Scientist: The target is acyloxyacyl hydrolase from Oceanospirillales: MGFVRTASTLGALLLSVPAPSASAEDYRLAVGAGVFDPLGSGTTGMLSVMLEGPAVQSIWSIRPALVGFALERSGYYLGIGGHKEFSLAQKWHWGVATGLGYYHQGAERNELGYDIEFYSRISISYQLSSRQAVRAEFGHISNADLGEENPGSETATLSWISHF

The starting nanobody, numbered sequentially along its chain, is: QVQLQESGGGLVQAGGSLRLSCAASAAGFIIDIMGWYRQAPGKERAAAAAANLGGLAIAADSVKGRFTISRDNAKNTVYLQMNSLKPEDTAVYYCAAAILLRRGERYWGQGTQVTVSS

All structures and changes in binding here are predictions, not measurements.

In the first round, what does binder Leu101 to Gly in CDR3 do?

Colleague: It is predicted to bind far worse. Leucine lies against target Ile122, Phe138, Gly139 and His140, while the glycine variant cannot be placed reliably. Losing that hydrophobic contact and loosening the loop could both contribute.

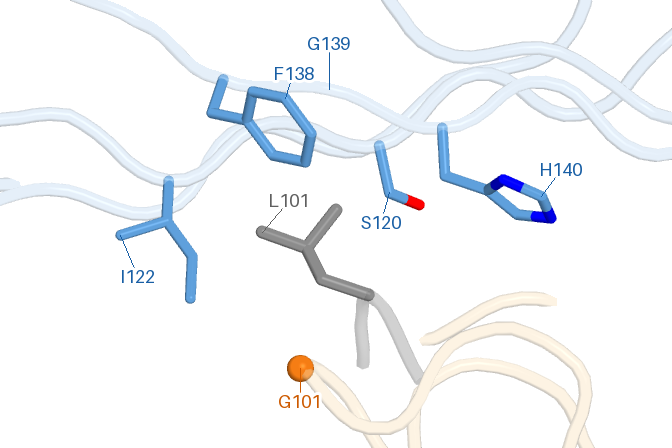
Binder Leu101 to Gly on the earlier pose, with the old side chain gray, the new residue orange, and target residues including Ile122, Phe138 and His140 blue. Each close-up shows one of several predicted models, with close polar atoms joined by dashes; a bond that most other predictions lack is treated as absent in the text.

Scientist: And Leu101 to Ser?

Colleague: That is expected to hurt. Small, polar serine keeps no lasting hold on leucine's patch, and binder Arg103 loses its salt bridge to target Glu154.

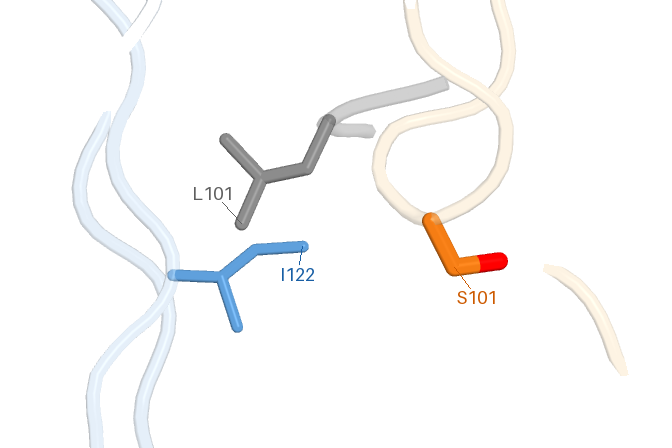
Binder Leu101 to Ser near target Ile122, overlaid on the new pose.

Scientist: What about Ile33 to Phe in CDR1?

Colleague: It is predicted to bind worse. Phenylalanine keeps isoleucine's contact with target Phe118 and adds Ala144, but binder Arg103 leaves target His140. The larger ring may disturb the fit elsewhere.

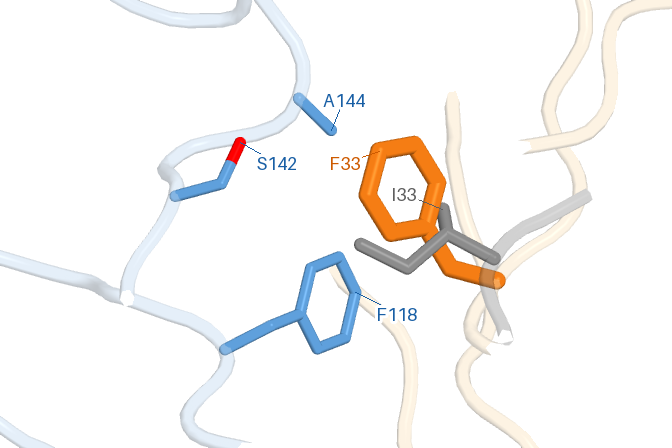
Binder Ile33 to Phe beside target Phe118, Ser142 and Ala144.

Scientist: How does Ile33 to Val fare?

Colleague: This substitution is predicted to be damaging too. Valine still meets target Phe118, but the binder shifts. Isoleucine's particular size may help seat it against that ring.

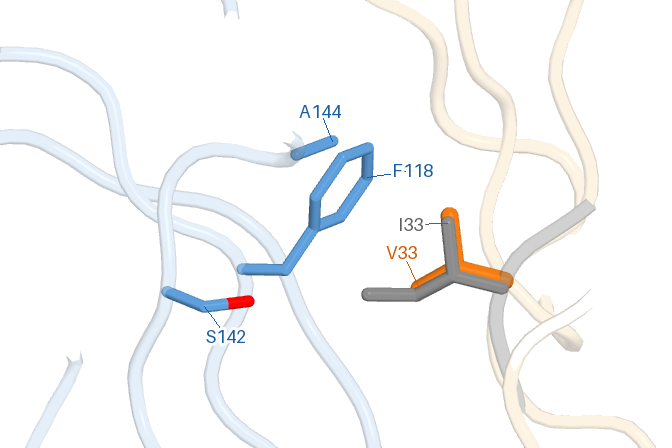
Binder Ile33 to Val with target Phe118, Ser142 and Ala144.

Scientist: Back in CDR3, what comes of Leu101 to Phe?

Colleague: It is expected to hurt. The ring retains target Ile122, Phe138 and Gly139 but trades His140 for Arg121. Hydrophobicity alone seems insufficient, and leucine's branched shape may fit better.

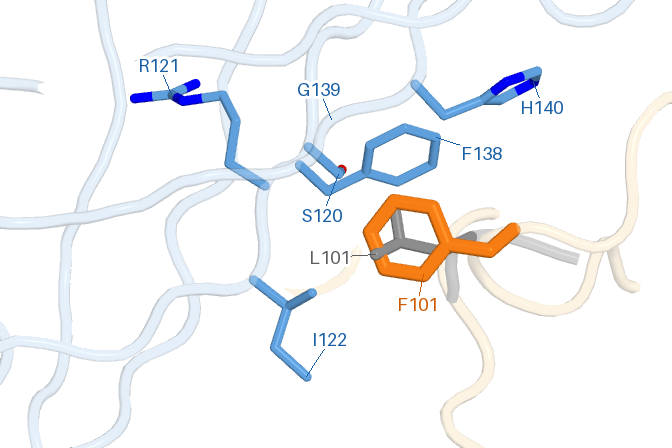
Binder Leu101 to Phe among target Arg121, Ile122, Phe138 and His140.

Scientist: And next door, binder Leu100 to Val?

Colleague: That is predicted to be very damaging. Leucine rests on target Val96 and Ile122, and with valine no dependable binding arrangement emerges. The shorter side chain may fall short of those nonpolar residues.

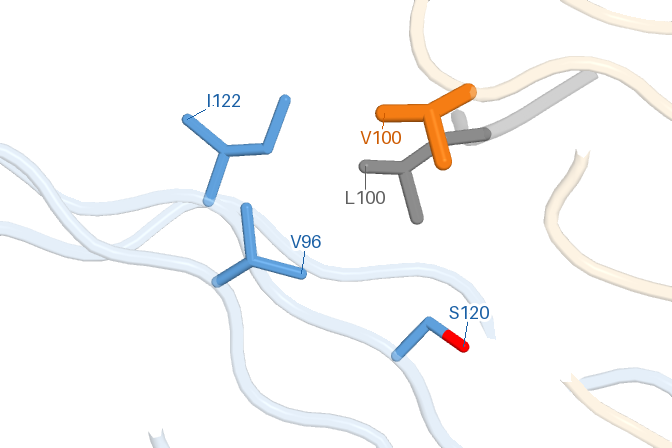
Binder Leu100 to Val on the earlier pose, near target Val96, Ser120 and Ile122.

Scientist: What does Arg103 to Asn do in the same loop?

Colleague: It is predicted to bind better, and becomes the working design. Arginine contacts target His140, forms a salt bridge with Glu154 and hydrogen-bonds to the backbone of Pro151. Asparagine keeps only His140, but the binder repositions. Its Ile30 now meets target Trp94, its framework Tyr37 switches a hydrogen bond from the target's Ala144 backbone to Asp145, and its Leu101 leaves target Gly139. The new seating may outweigh the lost salt bridge.

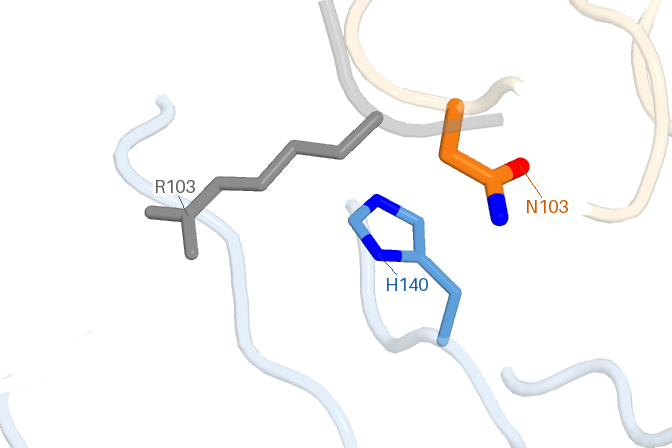
Binder Arg103 to Asn beside target His140, overlaid on the new pose.

Scientist: With Asn103 carried forward, what happens with Leu101 to Gly?

Colleague: It is predicted to bind worse than the working design. Leucine's contact with target Ile122 disappears, and binder Tyr37 returns from target Asp145 to the Ala144 backbone. Leucine's bulk appears useful in this seating as well.

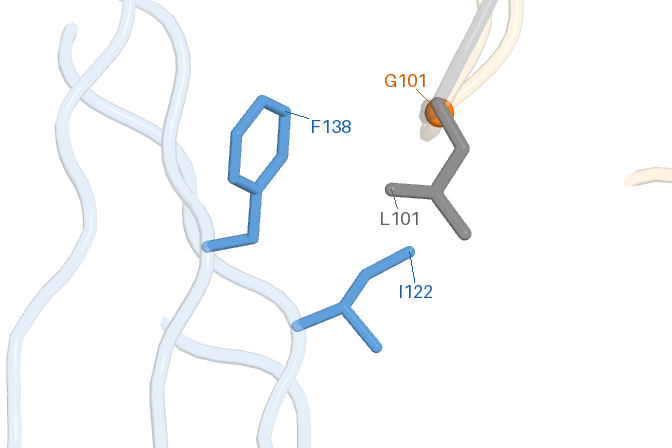
Binder Leu101 to Gly with target Ile122 and Phe138.

Scientist: How about Ile30 to Val in CDR1?

Colleague: That is expected to hurt. Isoleucine reaches target Trp94, whereas valine has no consistent partner, probably because it is shorter. Binder Tyr37 again exchanges target Asp145 for the Ala144 backbone.

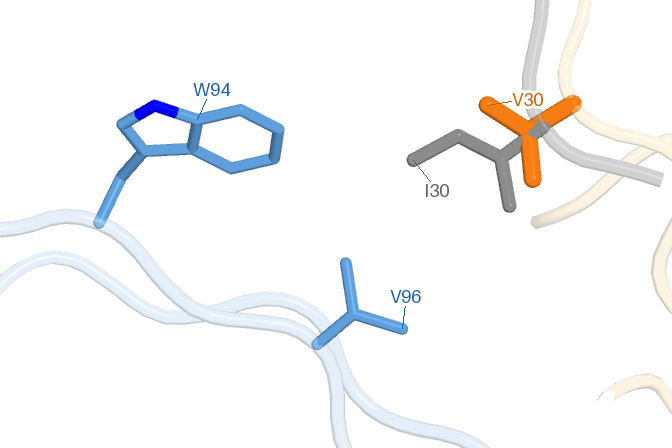
Binder Ile30 to Val near target Trp94 and Val96.

Scientist: What follows from binder Leu100 to Asp?

Colleague: The variant is predicted to bind much worse. Leucine sits against target Val96 in the working design, and the aspartate version has no trustworthy placement. Putting a charge against a nonpolar surface is probably costly, though valine's result suggests that reach matters too.

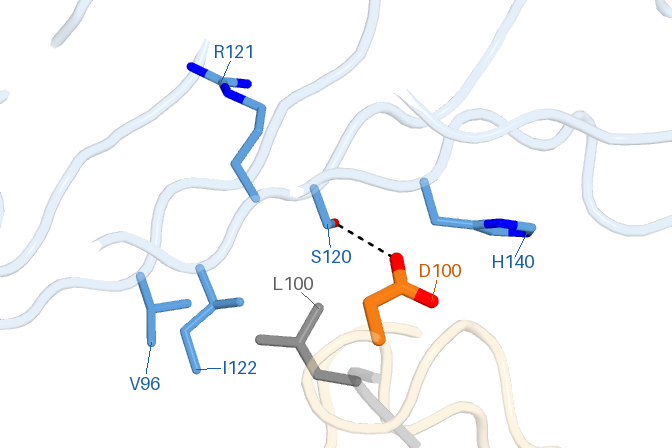
Binder Leu100 to Asp with target Val96, Ser120 and Ile122.

Scientist: In CDR2, what does Leu56 to Val do?

Colleague: It is expected to hurt badly. Leucine spans target Leu10, Leu13, Ile80, Gly99 and Leu100, of which valine retains only Leu100. Binder Ile58 also loses target Ile116, and binder Leu100 loses target Val96. New hydrogen bonds from binder Asn103 and Tyr37 apparently cannot compensate.

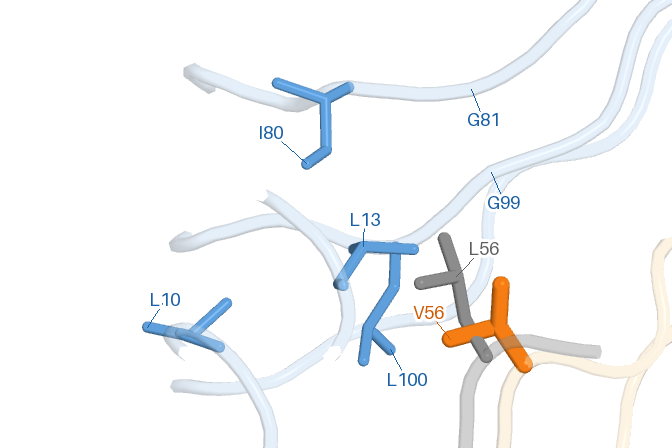
Binder Leu56 to Val among target Leu10, Leu13, Ile80, Gly99 and Leu100.

Scientist: And Leu56 to Gln?

Colleague: This substitution is predicted to be advantageous, and joins Asn103 in the working design. Glutamine gives up target Leu10 and Leu13 but stays against Gly99 and Leu100, and it hydrogen-bonds to the target backbone at Ile80 and Leu100. It seems to combine the reach valine lacks with an amide that can satisfy backbone groups, which leucine's side chain cannot do.

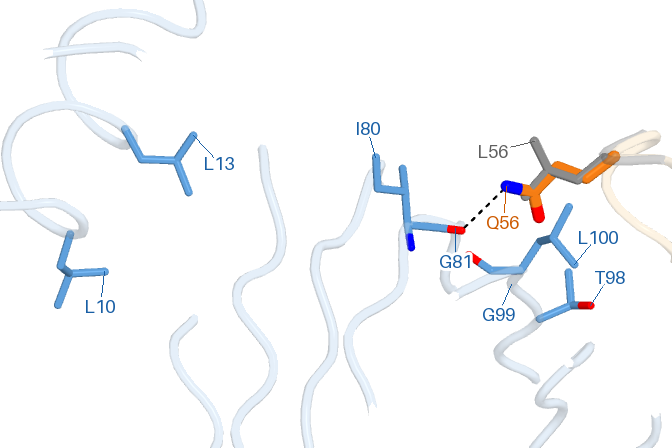
Binder Leu56 to Gln with target Ile80, Gly99 and Leu100.

Scientist: From there, how does Ile58 to Tyr in CDR2 turn out?

Colleague: It is predicted to be severely damaging. Isoleucine nestles among target Leu100, Ile116, Phe118 and Leu146, while tyrosine leaves the binder's position uncertain. That hydrophobic cluster may have no room for a large ring with a polar tip.

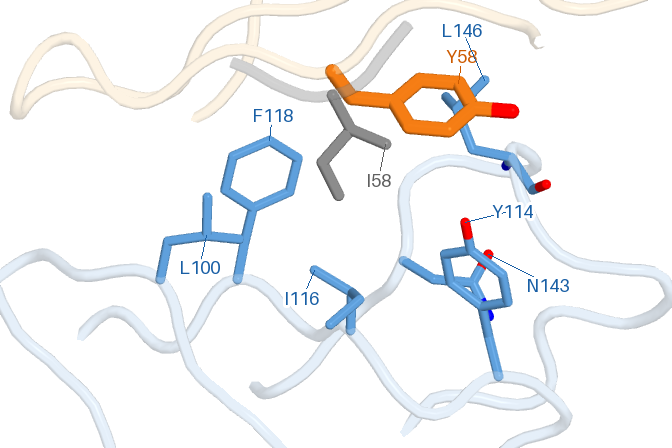
Binder Ile58 to Tyr on the earlier pose, among target Leu100, Ile116, Phe118 and Leu146.

Scientist: What about Ile58 to Gly?

Colleague: That is also predicted to bind far worse, with no convincing placement. Glycine has no side chain to fill the same cluster. Together, these rounds suggest a need for medium-sized hydrophobic bulk.

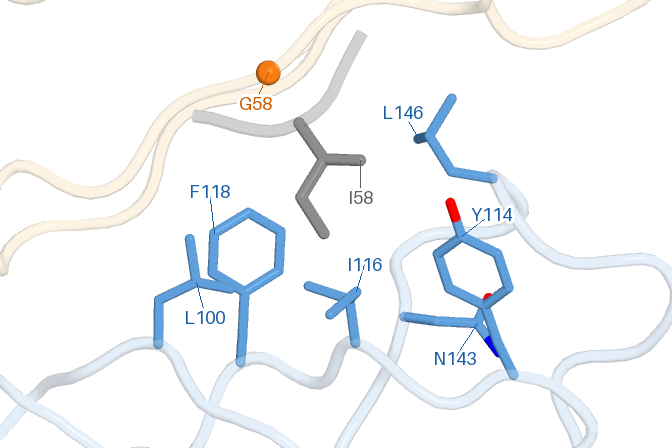
Binder Ile58 to Gly on the earlier pose, with target Leu100, Ile116, Phe118 and Leu146.

Scientist: And Ile33 to Phe, now alongside Gln56 and Asn103?

Colleague: Again it is expected to hurt. The ring keeps target Phe118 and adds Ala144, while binder Tyr37 moves its hydrogen bond from target Asp145 to the Ala144 backbone. An added contact need not improve the overall fit.

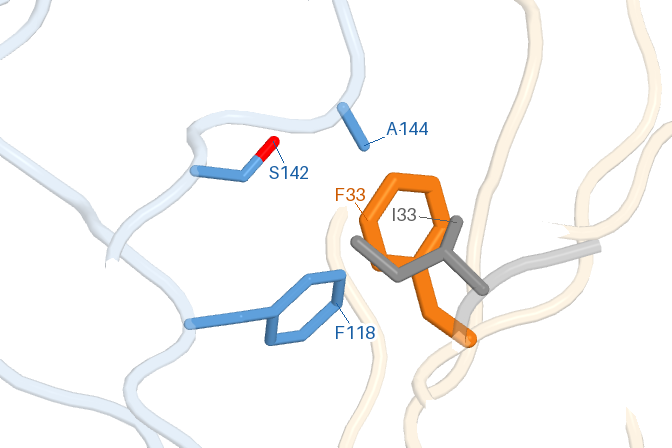
Binder Ile33 to Phe near target Phe118, Ser142 and Ala144.

Scientist: Which design comes out best overall?

Colleague: The one carrying Leu56 to Gln and Arg103 to Asn. It is predicted to bind far better than the start, with moderate confidence in the modelled interface. Its sequence is: QVQLQESGGGLVQAGGSLRLSCAASAAGFIIDIMGWYRQAPGKERAAAAAANLGGQAIAADSVKGRFTISRDNAKNTVYLQMNSLKPEDTAVYYCAAAILLRNGERYWGQGTQVTVSS

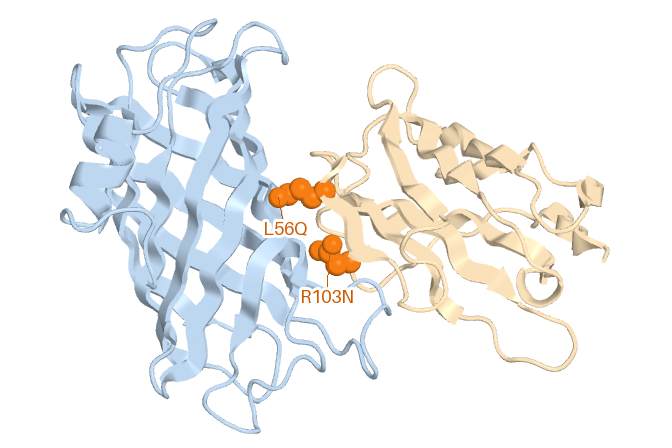
The whole final complex, with the target pale blue, the binder pale orange, and binder Gln56 and Asn103 as orange spheres.

Scientist: So what does this target want from a binder?

Colleague: The predictions favor closely fitted aliphatic side chains against its strands. Binder Ile58 fills the cluster around target Phe118, with binder Ile33 against the same ring. Binder Ile30 reaches target Trp94, and binder Leu101 covers target Ile122 and Phe138. Leucine is also favored at binder position 100, although its target partner changes to Ser120 in the final model.

Around these, the predictions favor neutral amides: glutamine at binder position 56 to reach the target backbone, and asparagine at 103 beside target His140. Binder Asp32 hydrogen-bonds to target Ser120, binder Asn52 to target Thr98 and Gly99, and binder Tyr37 and Arg106 engage target Asp145, but no round tests those positions.

The predictions argue against shortening the binder's side chains to valine at 30, 33, 56 or 100, and against aromatic rings at 33, 58 or 101. They also disfavor glycine at 58 or 101, serine at 101 and aspartate at 100. The largest predicted losses come at 56, 58, 100 and 101, where side-chain length and shape deserve the most care.